User: What chemical problem does this site on regucalcin from Mucilaginibacter gotjawali pose for a nanobody?

Reply: Its loops, strands and helical turns mix nonpolar side chains with polar groups. A binder has to cover the greasy parts closely without burying polar atoms that lack a hydrogen-bond partner.

User: Here are the sequences, each numbered sequentially, with no antibody numbering scheme.

Target: MADFGLGTMSHTDEPEKGSFYVLDTNHSVTKKMSNVSISNGMAWSADHKIFYYIDTPTFTVVAYDFDKKTAEISNKRIIINIPKEDGSPDGMTIDSGGMLWIAHWDGWQITRWNPDTGKKLLSIPLPAARITSCAFGGDNLEDLYITSAKIGLNNDQLASQPLAGSLFVIKNIGYKGLPAFQFGSQ

Starting nanobody: QVQLVESGGGLVQAGGSLRLSCTASGRTSSITAMAWFRQAPGKEREFLATVAWSSGSTYYMDSVKGRFTISRDKGKNTVYLQMDSLKPEDTAVYYCTARGPGGGGKQYWGQGTQVTVSS

The two are predicted to dock like this:
């Protein structure tokens, strides 16, 4: 069964191989971080003043202050500690209330977190272990699309997870995403 | 180690109702969610519904939403599936699952309980 998710499924376990890049409105690319083990999840606050980032091996969400004019990040701080039993944090998105949604590799779930308090607000259990990313979609951004992987599961795990690798959609989830940023529309 | 025992299956006429129960025992403090699956003869196992253990929040596949209700009683370590408006197509072995925390996620399965819906 092929993986047909909306998010990125490729990862490497080699430390410091991944780099994180910011593409600004003039399409320049600036290397902003080095020594990132896996590039797994990012989101910006609605006003673009805060950049949120997951580095999966650290089991944390970090925040940076983001300067829109210079594309510089600063003031790194850990804002969420993800319990290892929740599964490795992977993809992330943000909703219109400013809360972070995190996919958990080997965690069987999507979780919602308050970035100001570091507290988990809810957990949505999914019938697949390797949840890889999530994104709001639908006409009003009220549907949550969730990708999963089956790569690396042994035969017993695959037999017990008939939905591994599926795209899940939770329609009318009760939360709304942010509109896509539109380059050049101003 | 978590053991799961389903009960409540049986024969019912179309349009009828059944309530399935599944009780967890063993190291139940690690359970983070419980769910129901079913498998009809010659078909693959089908996910039906899940409940988040701490919050009680529930999620359903569209095929059963409105007809089936999952609920839980944390004090009894029990999850239920209320099945209403049953159809012959609901005939299957119904399985309870539970999962705990951790990478690789352990999922425990019950032995299954037969539900047969006659026309």
């Amino acid at each position: 069964m092929a993986d047909f998710g909306l998010g990125t499924m490729s990862h490497t376990d080699e430390p410091e191989k991944g780099s994180f890049y910011v593409l600004d409105t003039n399409h320049s690319v600036t290397k902003k971080m080095s020594n990132v083990s896996i590039s797994n999840g990012m989101a910006w606050s609605a006003d673009h003043k805060i950049f949120y980032y997951i580095d999966t091996p650290t089991f944390t969400v970090v925040a940076y202050d983001f300067d829109k004019k210079t594309a510089e990040i600063s003031n790194k701080r850990i804002i969420i500690n993800i319990p290892k039993e929740d599964g490795s944090p992977d993809g992330m998105t943000i909703d219109s209330g400013g809360m972070l949604w995190i996919a958990h590799w080997d965690g069987w779930q999507i979780t919602r977190w308050n970035p100001d308090t570091g507290k988990k607000l809810l957990s949505i259990p999914l019938p697949a272990a390797r949840i890889t990313s999530c994104a709001f979609g639908g006409d009003n951004l009220e549907d949550l699309y969730i990708t999963s992987a089956k790569i690396g599961l042994n035969n017993d795990q695959l037999a017990s997870q008939p939905l591994a690798g599926s795209l899940f959609v939770i329609k009318n989830i009760g939360y709304k995403g942010l509109p896509a940023f539109q380059f050049g529309s101003q | 180690q978590v053991q799961l025992v389903e009960s409540g299956g049986g024969l019912v006429q179309a349009g009828g109702s059944l309530r399935l129960s599944c009780t967890a025992s063993g190291r139940t403090s690690s359970i983070t969610a419980m769910a129901w699956f079913r498998q009809a003869p010659g078909k693959e196992r089908e996910f039906l519904a899940t409940v988040a253990w701490s919050s009680g929040s529930t999620y359903y596949m569209d095929s059963v939403k409105g007809r089936f209700t999952i609920s839980r009683d944390k004090g009894k370590n029990t999850v239920y599936l209320q099945m209403d408006s049953l159809k012959p197509e609901d005939t299957a072995v119904y399985y309870c699952t539970a999962r705990g925390p951790g990478g690789g996620g352990k999922q425990y399965w019950g032995q299954g309980t037969q539900v047969t819906v006659s026309s």

How do they meet?

Reply: All structures and binding outcomes here are computed, not measured. The binder's CDR2 lies against target I124 and P125, its framework F37 and F47 cover target P162, P127 and L163, and its CDR3 reaches target E85, W108 and S160.

User: Each step is compared with the current lead, initially this nanobody. What does R99K in CDR3 do?

Reply: It is predicted to be deleterious. Binder R99 rests on target W108 and hydrogen-bonds to the backbone of L126, whereas the lysine variant has no reliable pose. Lysine keeps the charge, so arginine's reach or flat guanidinium group probably matters.

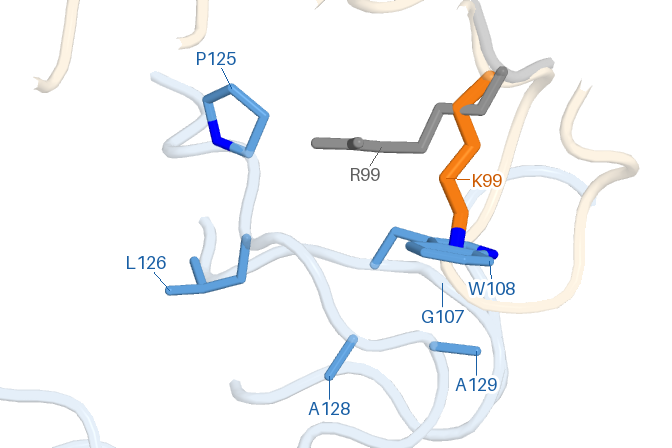
R99K overlaid on the earlier pose near target W108 and L126, with the old side chain gray, the new one orange and target residues blue. In every panel, a dashed line is a polar contact in that particular model; the text goes by what most predictions agree on, which may be fewer bonds.

User: What about T50M in CDR2?

Reply: The variant is predicted to bind worse. Threonine sits against target P125, and with methionine the model cannot place the binder confidently. The longer side chain may not fit.

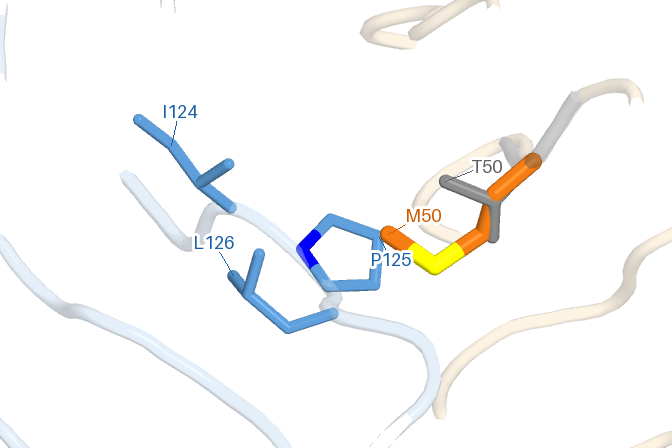
T50M overlaid on the earlier pose beside target I124, P125 and L126.

User: And G105S in CDR3?

Reply: This is predicted to be neutral, so the lead stays. Glycine grazes target D106 and W108. Serine also brushes A129, L153, Q157 and Q161, but such glancing contacts seem to add little.

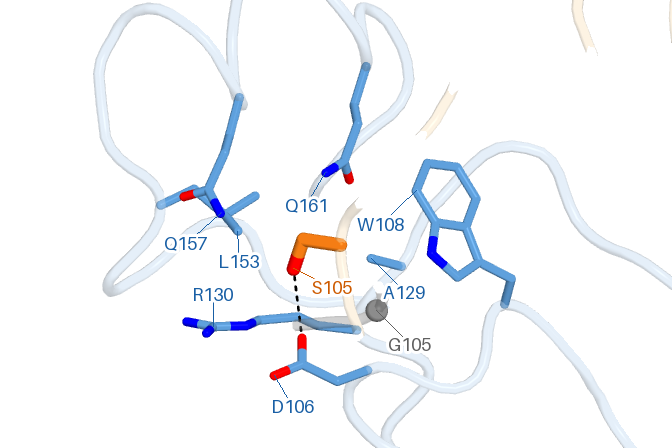
G105S among target D106, W108, A129, L153, Q157 and Q161.

User: How does A52P in CDR2 fare?

Reply: It is predicted to bind worse. Alanine touches target P125, while proline leaves the docking uncertain. Its ring could crowd that contact or distort the loop, since proline restricts the backbone and lacks an amide hydrogen.

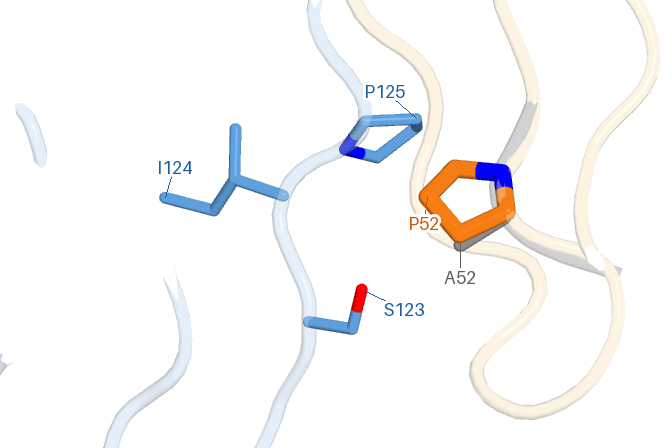
A52P overlaid on the earlier pose near target S123, I124 and P125.

User: What happens with Y59D, also in CDR2?

Reply: The substitution is predicted to be deleterious. Tyrosine covers target I124 and P125, and no dependable pose emerges with aspartate. A short, charged side chain is probably a poor replacement for an aromatic ring on this nonpolar patch.

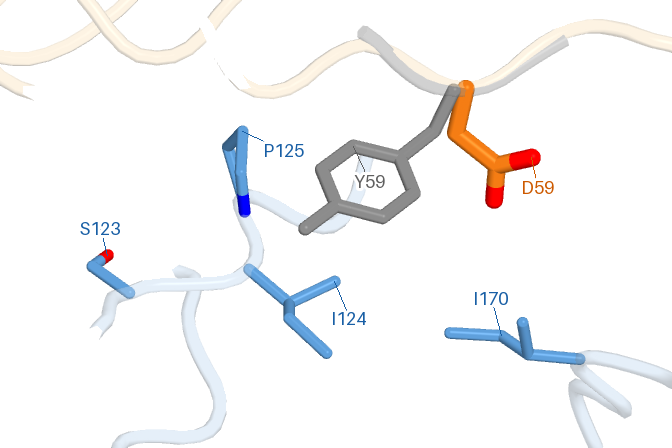
Y59D overlaid on the earlier pose near target I124, P125 and I170.

User: What about G103R in CDR3?

Reply: Binding is predicted to be worse. Glycine only skims target K84 and D106, and the arginine variant has no settled placement. A nearby aspartate does not guarantee a salt bridge, and the loop may need glycine's smallness or flexibility.

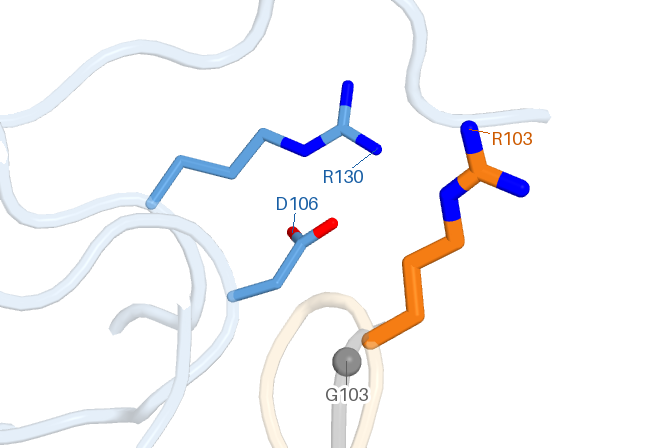
G103R overlaid on the earlier pose near target D106 and R130.

User: And P101R in the same loop?

Reply: It is predicted to be neutral, with some doubt. Proline leans on target E85, but the arginine variant's pose is unreliable, so no charge pairing can be claimed. The contacts do not explain the result, and the lead is unchanged.

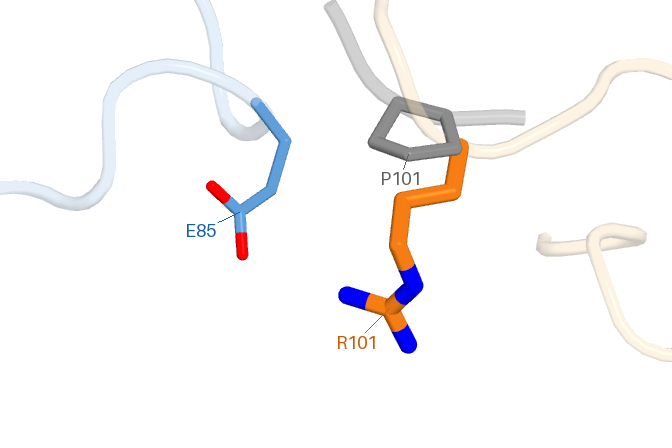
P101R beside target E85.

User: What does T50W do?

Reply: This variant is predicted to bind worse. Threonine's contact with target P125 gives way to an uncertain pose. Methionine and tryptophan are both larger than threonine, which suggests that space here is tight.

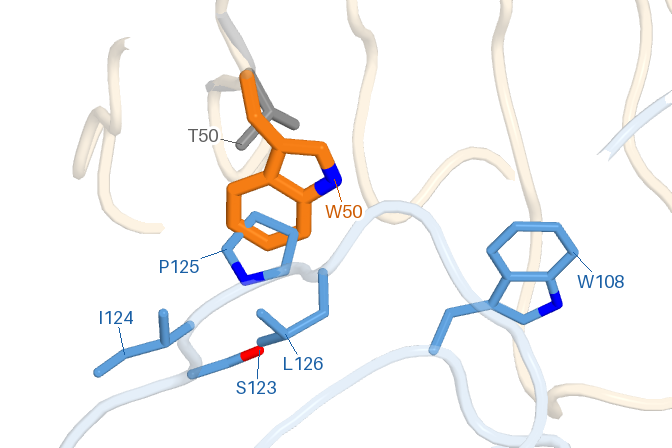
T50W overlaid on the earlier pose near target W108, I124, P125 and L126.

User: How about Q107N in CDR3?

Reply: It is predicted to be deleterious. Binder Q107 lies against target W108 and hydrogen-bonds to the backbone of S160, while asparagine yields no trustworthy pose. It keeps the amide but is a carbon shorter, perhaps offering too little reach or nonpolar surface.

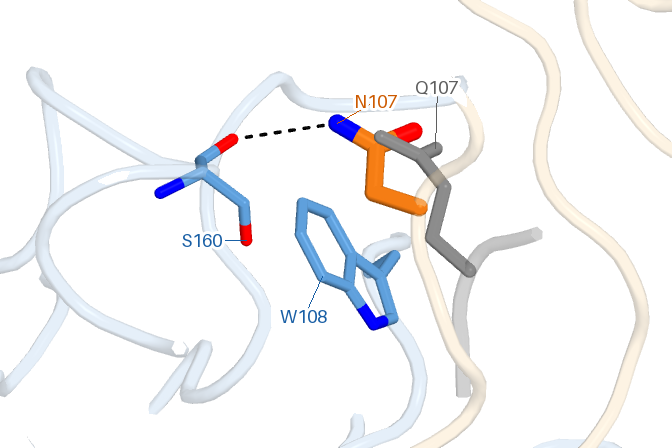
Q107N near target W108 and S160.

User: And Q107I?

Reply: This is predicted to be beneficial, and it becomes the current lead. Isoleucine gives up the hydrogen bond but nestles against target W108, S160 and Q161. The pose also shifts: binder S57 gains a hydrogen bond to the backbone of target S123, and binder Y59 reaches target L126 and P127, while binder A33 leaves target P125. The gain may come from both local nonpolar packing and this reseating of CDR2.

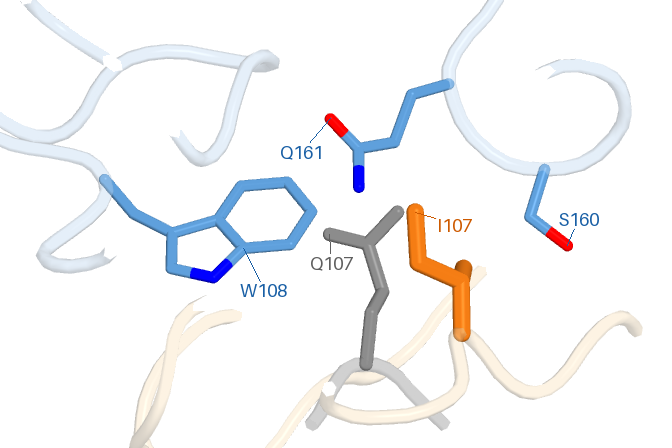
Q107I with target W108, S160 and Q161.

User: From that lead, what does I107M do?

Reply: It is predicted to bind far worse. Isoleucine's fit against target W108, S160 and Q161 is replaced by an unresolved pose. Both side chains are hydrophobic, so isoleucine's compact, branched shape probably counts too.

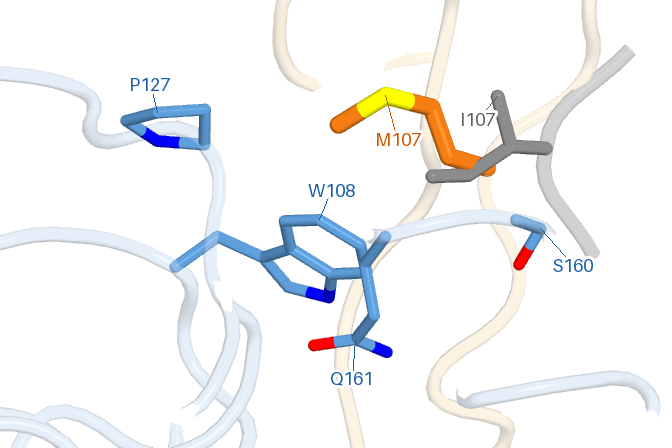
I107M near target W108, P127, S160 and Q161.

User: What about G100L in CDR3?

Reply: This is predicted to be strongly deleterious. Glycine hardly meets target W108, and the leucine variant cannot be docked with confidence. So faint a contact does not explain the loss, though leucine might disturb the loop's shape.

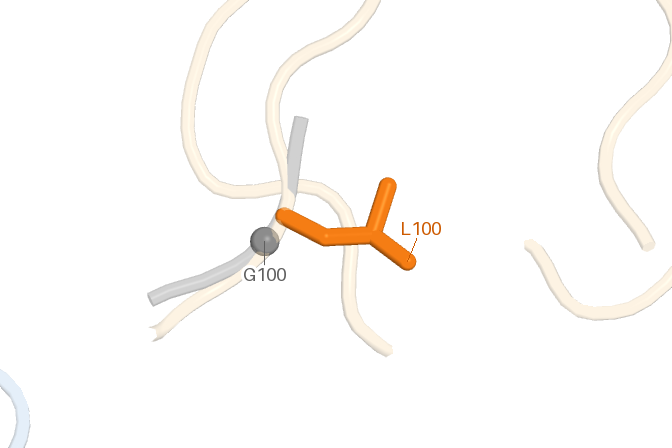
G100L, with no target residue close enough to be drawn.

User: How does S57E in CDR2 fare?

Reply: Binding is predicted to be much worse. Serine hydrogen-bonds to the backbone of target S123, whereas glutamate gives no reliable pose. A longer, charged group that cannot normally donate a hydrogen bond plausibly suits this close approach poorly.

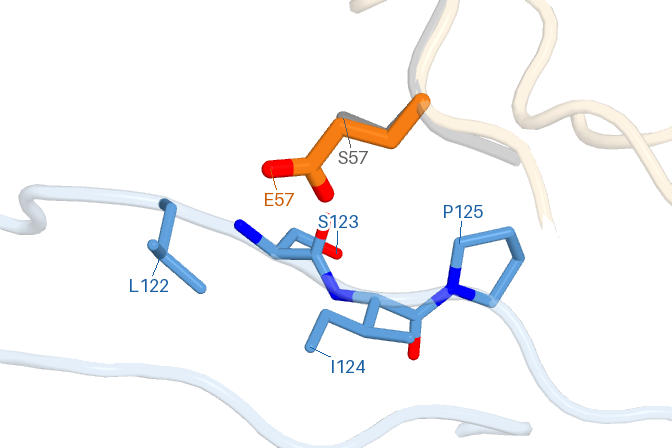
S57E overlaid on the earlier pose near target S123, I124 and P125.

User: And R99A?

Reply: It is predicted to be strongly deleterious. In the current lead, arginine still rests on target W108, and with alanine the placement becomes doubtful. Together with the lysine result, this suggests that the guanidinium group's broad contact with the indole ring is hard to replace.

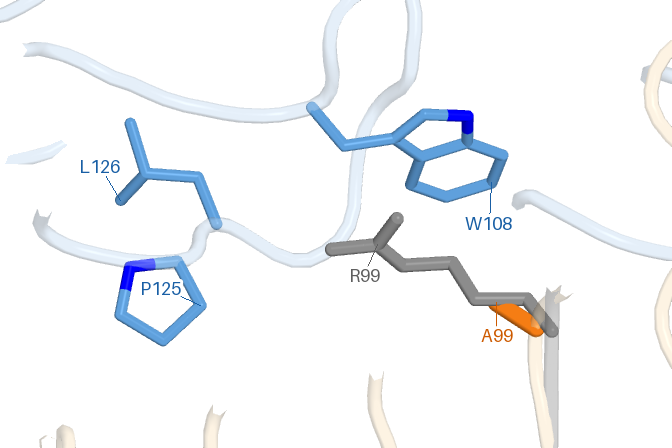
R99A overlaid on the earlier pose near target W108, P125 and L126.

User: What does K106Y in CDR3 do?

Reply: It is predicted to bind far better and becomes the current lead. Binder K106 has no consistent contact, but tyrosine lies against target W108 and P127, and its backbone hydrogen-bonds to that of target S160. The backbone of binder G103 gains a hydrogen bond to target Q161, while binder I107 lets go of target W108 and S160. Tyrosine appears to take over that patch, its ring well suited to tryptophan and proline surfaces.

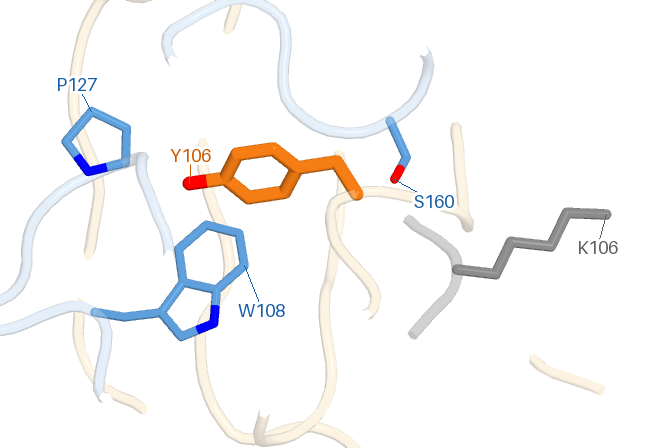
K106Y with target W108, P127 and S160, the old binder overlaid on the new pose.

User: Which design is best overall?

Reply: The one carrying Q107I and K106Y. It is predicted to bind far better than the start, with a confidently modelled interface.

Its sequence: QVQLVESGGGLVQAGGSLRLSCTASGRTSSITAMAWFRQAPGKEREFLATVAWSSGSTYYMDSVKGRFTISRDKGKNTVYLQMDSLKPEDTAVYYCTARGPGGGGYIYWGQGTQVTVSS

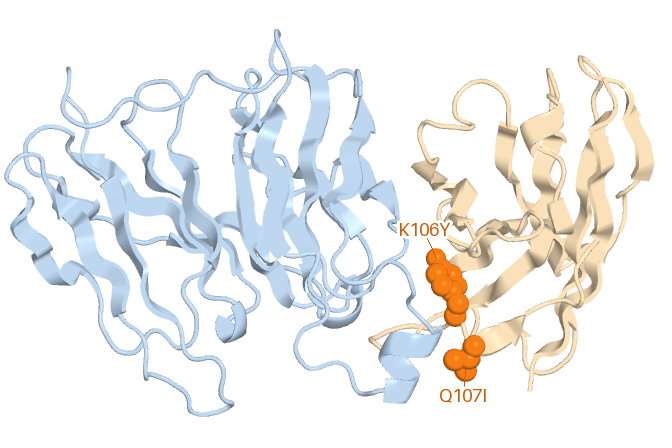
The final complex, with the target pale blue, the binder pale orange and the Q107I and K106Y side chains as orange spheres.

User: What does this target want from a binder?

Reply: The predictions favor covering target W108 with binder R99 and Y106, and keeping an aromatic Y59 across target I124, L126, P127, F168 and I170. Around target P125 they favor small binder residues: T50, A52 and S57, which also bonds to the target's S123 backbone. Binder F37 and F47 cover target P127, P162 and L163, though no step tests them.

In CDR3, the backbones of binder G102, G103 and Y106 supply hydrogen bonds to target W108, Q157, Q161 and S160. Isoleucine is the best residue tried at binder position 107, but only before Y106 displaces it, so its remaining contribution is unknown.

At the other binder positions, the predictions argue against bulk at 50, proline at 52, acidic side chains at 57 and 59, large replacements for G100 or G103, and trading away R99, even for lysine.